# Designing a nanobody against a LuxR family regulator

The target was a LuxR family transcriptional regulator from Pseudomonadota.

Target sequence: MLGPGVDKGDLPKFTKRELDVLSWTSQGKTAWEVSVILGMSEKTVNFHLGNAMRKLGVTSKHQAVLKCVAAGLL

Starting nanobody, numbered sequentially along the chain: QVQLQESGGGLVQAGGSLRLSCAASGSTLDIYGSGWYRQAPGKQRELVAHSFNEGLLTYADSVKGRFTISRDNAKNTVYLQMNSLKPEDTAVYYCNAAVDSDPDYVTLYWGQGTQVTVSS

Predicted starting complex, target first:
């Protein structure tokens, strides 16, 4: 039997900043709250979130979070 | 390369407790996030608990208040304390860890799993 990540780990490669933003977003934080937590501008938060969404092929942050949780990243 | 090894599984009676450990092997590890997942026969793998940066914890609704994820960074080990176990908790439990694999990116590693069986 194959392990869970061997045959299903097709997530794109994420930067640390993309994961930081996704992780706090998964907890229901707004972009402003994430910006305060991470010490970056809200524009920079949205940049990382947008990049993560583009890599995942989704159009909403909700969908992005769901995919990452299902894959075991979050 | 990073390898993850789960331990602490076994057979326990309902109402009992188990502590799962997930030891990461590698000389110097920066664990960015880690979690526990489980898979029962005939079911899809599901999240049990996840810890990101130690300050961001997520639990499945079915285990809240009973299970606690924690990490000992000095030992590069992630734990899952499972209390008040129920037959429904029976599954193979897998740990994972997102580890810093280069200056810009993280890599997700999975363990091989440990069986937890809860008898009524």
């Amino acid at each position: 039997m194959l392990g869970p990540g061997v045959d299903k780990g097709d997530l794109p490669k994420f930067t640390k900043r993309e994961l930081d933003v996704l992780s706090w977003t998964s907890q229901g934080k707004t972009a402003w709250e994430v910006s305060v937590i991470l010490g970056m501008s809200e524009k920079t938060v949205n940049f990382h979130l947008g990049n993560a969404m583009r890599k995942l092929g989704v159009t909403s942050k909700h969908q992005a979070v769901l995919k990452c949780v299902a894959a075991g990243l979050l | 390369q990073v390898q993850l090894q789960e331990s602490g599984g076994g057979l326990v009676q309902a109402g009992g407790s188990l502590r799962l450990s997930c030891a990461a092997s590698g000389s110097t590890l920066d664990i960015y996030g880690s979690g526990w997942y489980r898979q029962a026969p005939g079911k899809q793998r599901e999240l049990v608990a996840h810890s990101f940066n130690e300050g961001l914890l997520t639990y499945a609704d079915s285990v809240k208040g009973r299970f606690t994820i924690s990490r000992d960074n000095a030992k590069n080990t992630v734990y899952l304390q499972m209390n008040s176990l129920k037959p429904e908790d029976t599954a193979v439990y897998y740990c994972n860890a997102a580890v810093d694999s280069d200056p810009d990116y993280v890599t997700l590693y999975w363990g091989q799993g440990t069986q937890v069986t809860v008898s009524s």

Every structure and outcome described here came from computational prediction, not from measurement at the bench.

## Variant 1

The nanobody received phenylalanine in place of Tyr32 in CDR1 and methionine in place of Asp104 in CDR3. Neither original residue had a known partner, because the parent, the starting design, could not be placed reliably on the target. Computed binding was essentially unchanged. Removing a hydroxyl group and a negative charge left the placement uncertain, and the parent was kept.

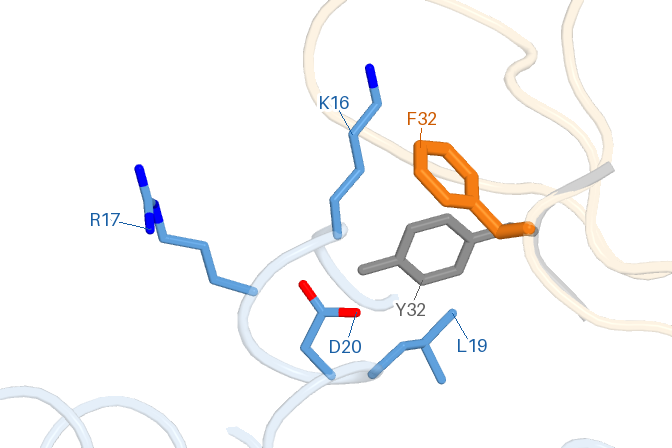
Phenylalanine in place of Tyr32 near the target's Lys16, Leu19 and Asp20, with the old side chain gray, the new one orange and target residues blue. Here and below, any dashes link polar atoms that lie close in one sampled model; a bond that most other predictions lack is treated as absent in the text.

## Variant 2

Two CDR3 residues without established contacts were shortened, with glycine in place of Asn96 and alanine in place of Leu108. Computed binding went down, and the pair was discarded. No dependable binding geometry emerged to show which mutation was responsible.

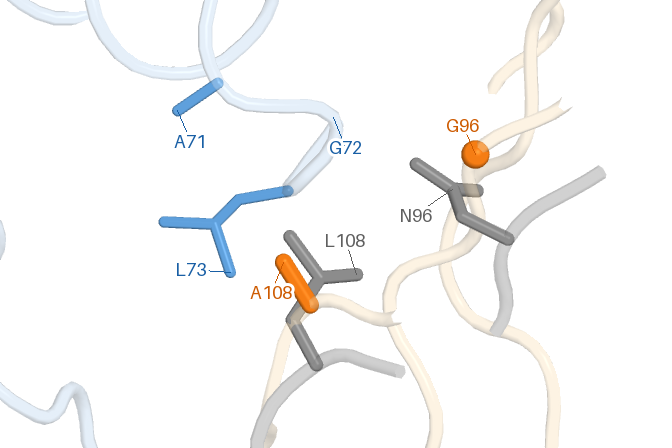
Glycine in place of Asn96 and alanine in place of Leu108, near the target's Ala71, Gly72 and Leu73.

## Variant 3

The same CDR3 position was enlarged, with phenylalanine in place of Leu108, whose partners were still unknown. This mutation was expected to reduce affinity and was dropped. The ring had no reliable contacts, although the result suggested that extra hydrophobic bulk here was unhelpful.

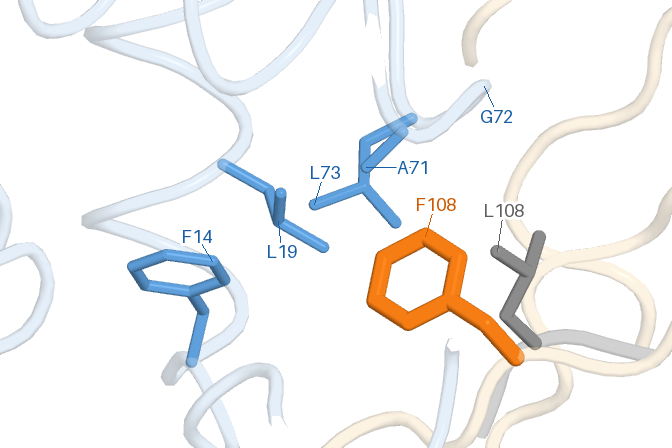
Phenylalanine in place of Leu108, with the target's Phe14, Leu19 and Leu73.

## Variant 4

This variant carried valine in place of Thr58 in CDR2 and asparagine in place of Asp104, neither position having a defined contact. The modelled interface deteriorated, so the parent stood. Both mutations changed polarity while roughly preserving shape, but the uncertain model could not separate their effects.

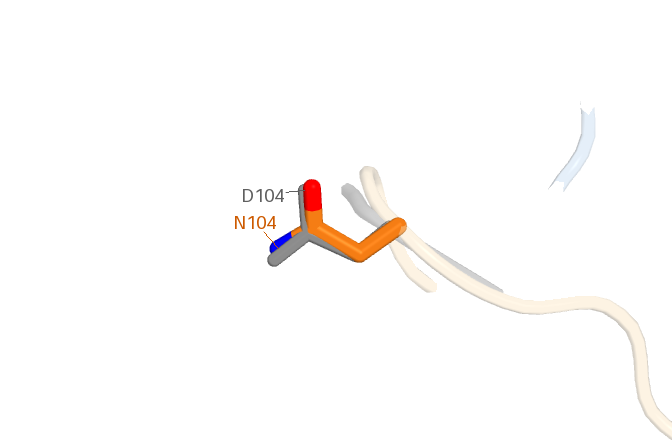
Asparagine in place of Asp104, with no target residue close enough to be drawn.

## Variant 5

Glutamate in place of Thr58 was combined with asparagine in place of Tyr105 in CDR3. Neither parent residue had an assignable partner. Predicted affinity fell, and neither mutation was retained. With the complex still poorly defined, the added charge and the lost ring were both possible causes.

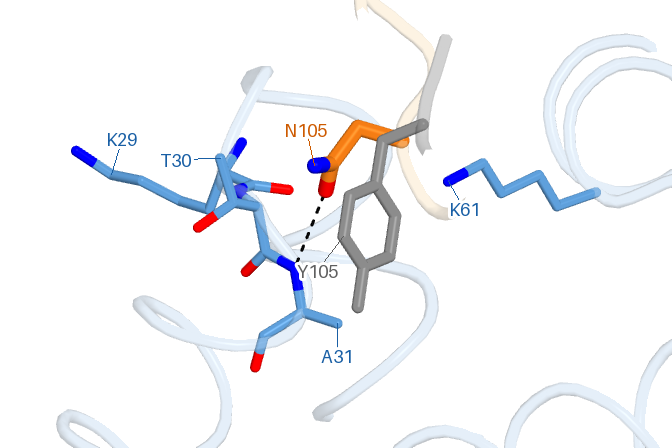
Asparagine in place of Tyr105 in superimposed models, near the target's Lys29, Thr30 and Ala31.

## Variant 6

Glycine in place of His50 removed a CDR2 side chain whose contacts were undetermined. Computed binding went down, and histidine stayed. The nanobody still lacked a settled position, so no particular interaction explained the loss.

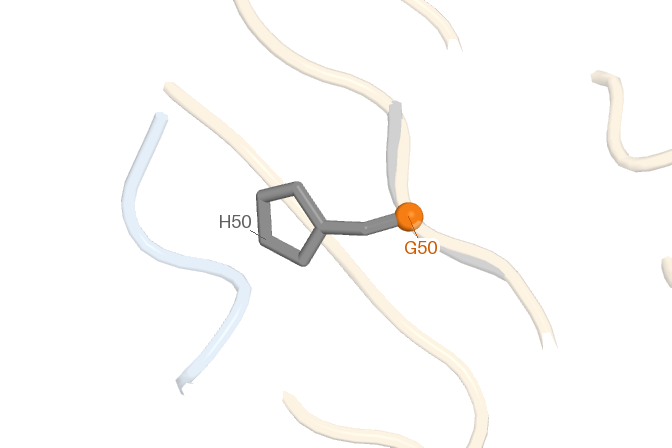
Glycine in place of His50 in superimposed models, with no target residue within drawing range.

## Variant 7

CDR3 received isoleucine in place of Tyr105, which had no established partner. Predicted affinity held about level, and the parent was retained. A branched hydrocarbon seemed to serve about as well as the ring, though in an equally uncertain complex.

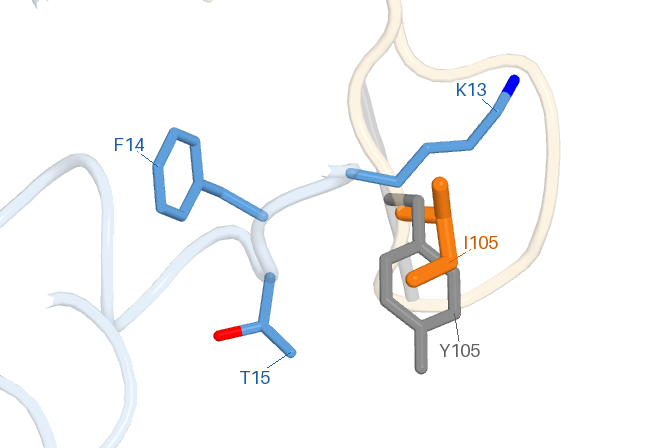
Isoleucine in place of Tyr105 beside the target's Lys13, Phe14 and Thr15.

## Variant 8

Tyrosine in place of Thr58 put a large aromatic group at a CDR2 position with no known contacts. The modelled interface deteriorated, for no identifiable structural reason. All three variants that replaced this threonine had lost ground, although only this one changed it alone, and it was kept.

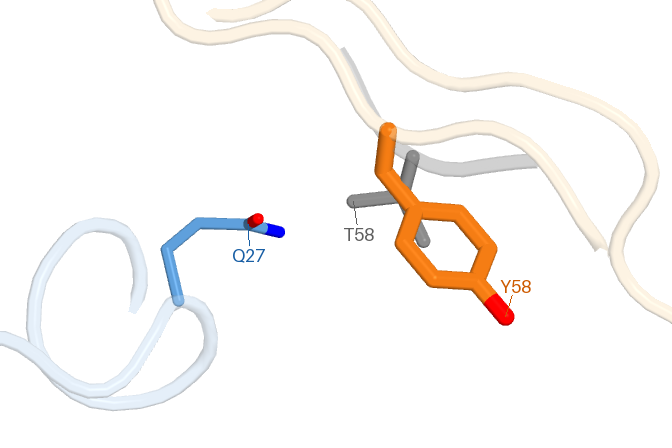
Tyrosine in place of Thr58 near the target's Gln27.

## Variant 9

The next mutations were histidine in place of Tyr32 and isoleucine in place of Leu56 in CDR2, both at positions without defined partners. Computed binding went up, and this variant became the parent.

The nanobody now adopted a credible position against a target helix. His32 lay against the target's Lys16 and Leu19 and hydrogen-bonded to Asp20, while Ile56 rested on Ser23, Trp24 and Gln27. A compact polar ring plausibly suited the charged end of this surface, and a branched hydrocarbon the tryptophan, but neither mutation could be credited separately.

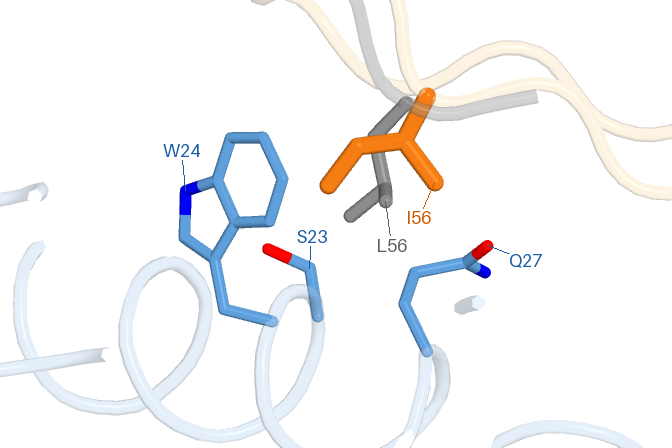
Isoleucine in place of Leu56, with the target's Ser23, Trp24 and Gln27.

## Variant 10

CDR1 received proline in place of Gly33, which had made no consistent contact with the target. The mutation was expected to enhance affinity and was carried forward.

Pro33 settled against the target's Leu19. Elsewhere, the nanobody's Phe52 moved from Leu19 and Asp20 to Trp24 and Gln27, His50 gained a hydrogen bond to the backbone of Leu73, and Tyr37 lost one to the backbone of Val69. Proline probably helped by supplying a small nonpolar surface and stiffening the loop.

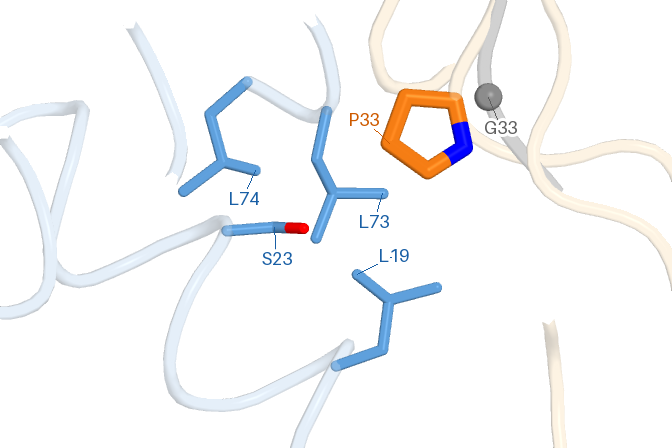
Proline in place of Gly33 near the target's Leu19, Ser23 and Leu73.

## Variant 11

This variant had leucine in place of Phe52, the CDR2 residue that covered the target's Ser23, Trp24 and Gln27. The modelled interface improved, giving a new parent.

Leu52 kept the contacts with Ser23 and Gln27 but not Trp24, and the nanobody's Arg45 lost touch with the target's Leu2. Lost contacts could not themselves explain the gain. The smaller side chain may simply have fitted the helix more comfortably.

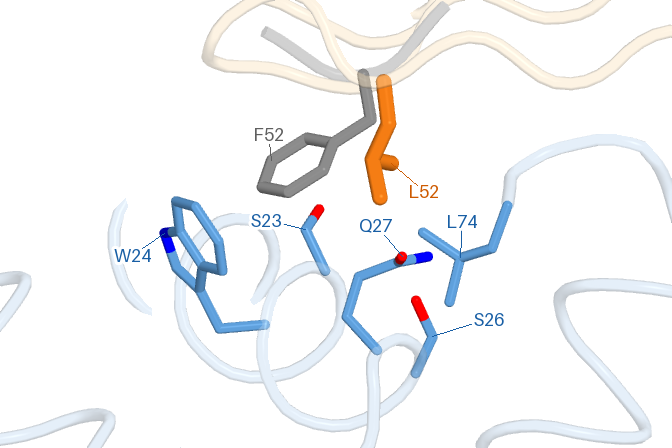
Leucine in place of Phe52, with the target's Ser23, Trp24 and Gln27.

## Variant 12

Aspartate in place of Ser101 and isoleucine in place of Val106 were introduced together in CDR3. Ser101 had no regular partner, whereas Val106 formed a backbone-to-backbone hydrogen bond with the target's Phe14 and leaned on Lys16 and Leu19. Computed binding went down sharply, and the pair was rejected.

The nanobody shifted. Asp101 found no lasting partner, and Ile106 touched Lys13, Phe14 and Leu19 without the backbone bond. Pro33 left the target's Leu19 and Leu52 left Gln27. New contacts, including a hydrogen bond from the nanobody's Asn53 to Asp20, apparently did not compensate.

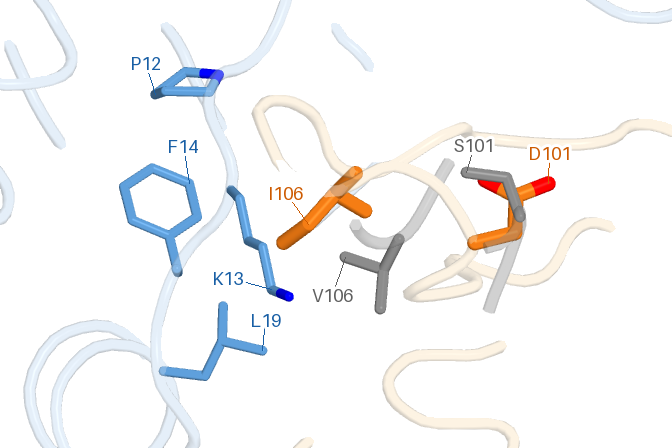
Aspartate in place of Ser101 and isoleucine in place of Val106 in superimposed models, with the target's Lys13, Phe14 and Leu19.

## Variant 13

The mutations were phenylalanine in place of His50 and tryptophan in place of Asp100 in CDR3. His50 had hydrogen-bonded to the backbone of the target's Leu73 and touched Leu74, while Asp100 had formed a salt bridge with Lys16. Predicted affinity dropped steeply, so the parent remained.

The nanobody could no longer be placed reliably. Phenylalanine could not supply the hydrogen bond, nor tryptophan the negative charge, and either loss or the added bulk might have been responsible.

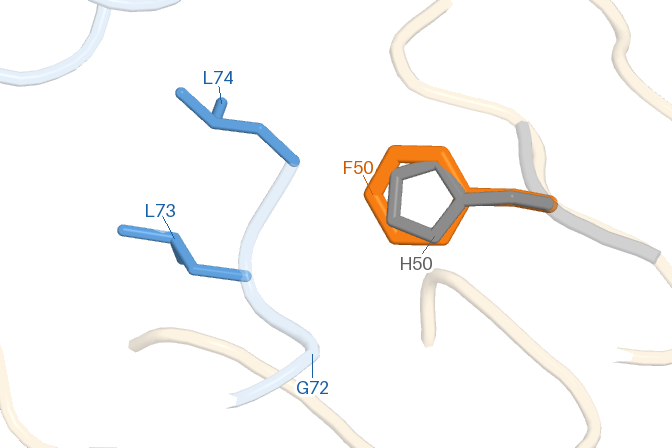
Phenylalanine in place of His50 in superimposed models, with the target's Gly72, Leu73 and Leu74.

## Variant 14

Isoleucine in place of Val106 was now tested alone, at the residue that bonded to the backbone of the target's Phe14 and contacted Lys16 and Leu19. The modelled interface deteriorated severely, and the variant was set aside.

No dependable arrangement of the complex survived. The loop, as it stood in this parent, may have been unable to accommodate an extra methylene group.

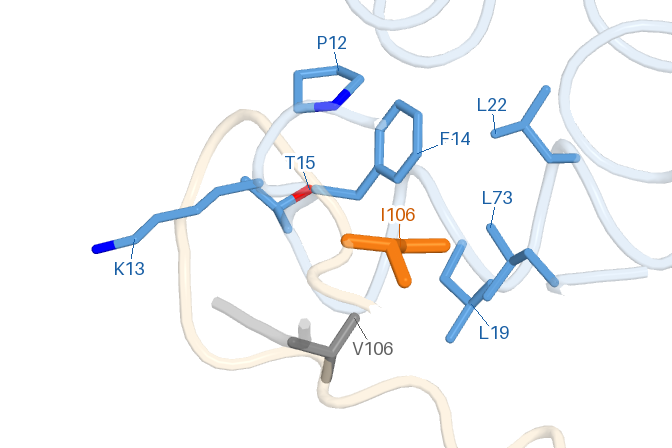
Isoleucine in place of Val106 in superimposed models, near the target's Phe14, Thr15 and Leu19.

## Variant 15

CDR3 received serine in place of Asp102, which had only grazed the target's Lys13. The mutation was expected to reduce affinity greatly and was not kept.

Ser102 made no consistent contact, and the nanobody moved. Its Tyr37, Leu47 and His50 gained contacts with the target's Leu73 or Leu74, while Pro33 and Leu52 came away from the helix. The aspartate's slight contact hardly explained so large an effect, but its charge may have helped orient the loop toward the lysine.

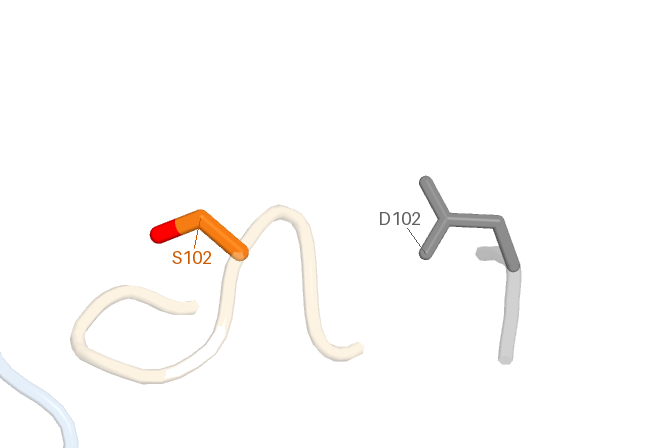
Serine in place of Asp102 in superimposed models, with no target residue near enough to appear.

## Variant 16

Isoleucine in place of Val106 was paired with alanine in place of the neighbouring Thr107. The valine had engaged the target's Phe14, Lys16 and Leu19, while the threonine only brushed Lys13. Computed binding went up, and both mutations entered the parent.

Ile106 preserved the backbone bond and both packing contacts, and Ala107 still only brushed Lys13. The nanobody's Asp102 gained a salt bridge to Lys13, while Asp100 lost its bridge to Lys16 and Trp110 left Gly72. Comparison with variant 14 showed that alanine made the difference when isoleucine was present, perhaps because removing a branched neighbour let the loop adjust. Alanine was not tested alone.

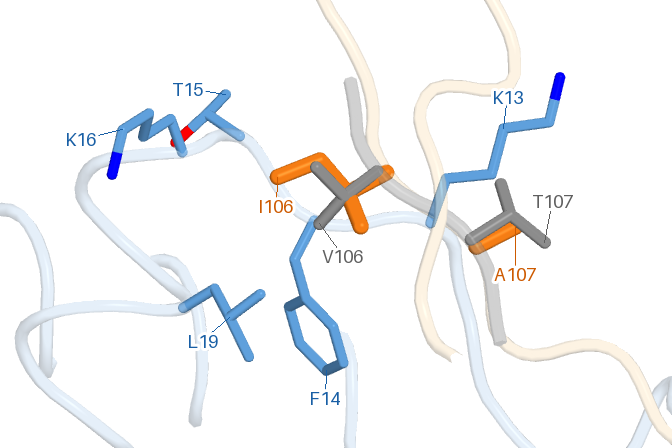
Isoleucine in place of Val106 and alanine in place of Thr107, along the target's Lys13, Phe14, Lys16 and Leu19.

## Variant 17

This variant carried arginine in place of Asn96, which had hydrogen-bonded to the backbone of the target's Gly72. Predicted affinity fell heavily, and asparagine was retained.

Arg96 formed a salt bridge with the target's Asp7 and a hydrogen bond to the backbone of Ala71. However, the nanobody shifted, and Tyr37 and His50 lost their bonds to the backbones of Gly72 and Leu73. The long side chain probably disrupted a network that needed a short polar residue.

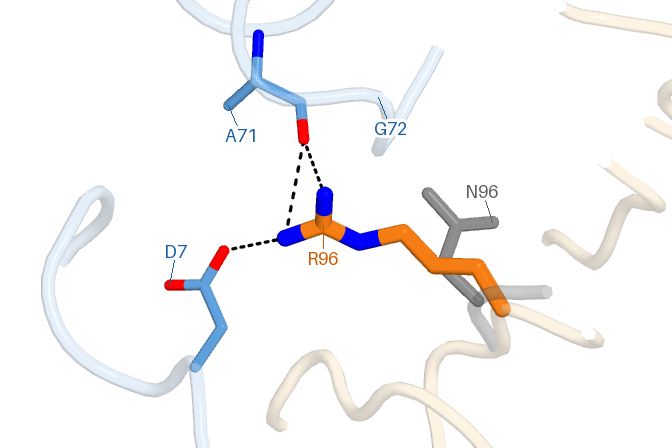
Arginine in place of Asn96, with the target's Asp7, Ala71 and Gly72.

## What the predictions favored

The best design was variant 16, which had a confidently modelled interface and far better predicted binding than the start. It carried the mutations to His32, Pro33, Leu52, Ile56, Ile106 and Ala107.

Final sequence: QVQLQESGGGLVQAGGSLRLSCAASGSTLDIHPSGWYRQAPGKQRELVAHSLNEGILTYADSVKGRFTISRDNAKNTVYLQMNSLKPEDTAVYYCNAAVDSDPDYIALYWGQGTQVTVSS

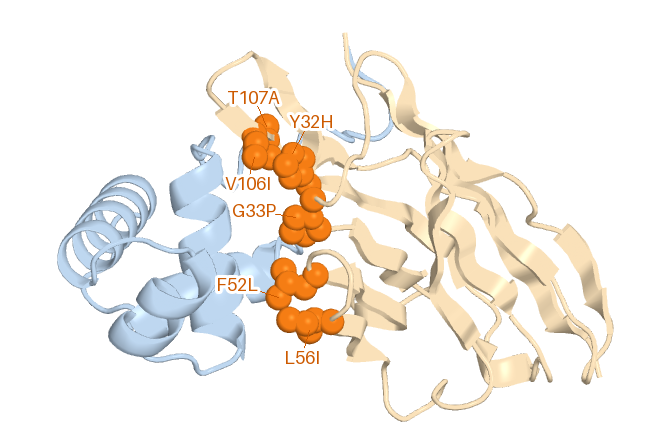
The final complex, with the target pale blue, the nanobody pale orange and side chains that differ from the start as orange spheres.

Along the target's helix, the predictions favored compact nonpolar side chains: the nanobody's Pro33 against Leu19, Leu52 against Ser23 and Gln27, and Ile56 against Trp24 and Gln27. His32 was not among the final contacts.

At the target's C-terminus, they favored hydrogen bonds to the backbone, from the nanobody's Tyr37 and Asn96 to Gly72 and from His50 to Leu73. Leu108 added nonpolar contact with Gly72 and Leu73.

At the target's loop preceding the helix, they favored an acidic Asp102 opposite Lys13, with Tyr105 lying over Lys13 and Thr15. The nanobody's Ile106 bonded to the backbone of Phe14 and reached Lys16 and Leu19.

The predictions argued against replacing the nanobody's His50 or Thr58, neutralizing Asp102, putting arginine at 96 or phenylalanine at 108, and introducing isoleucine at 106 while threonine remained at 107. Variants that gained contacts by displacing the nanobody from this arrangement were all expected to bind much more weakly.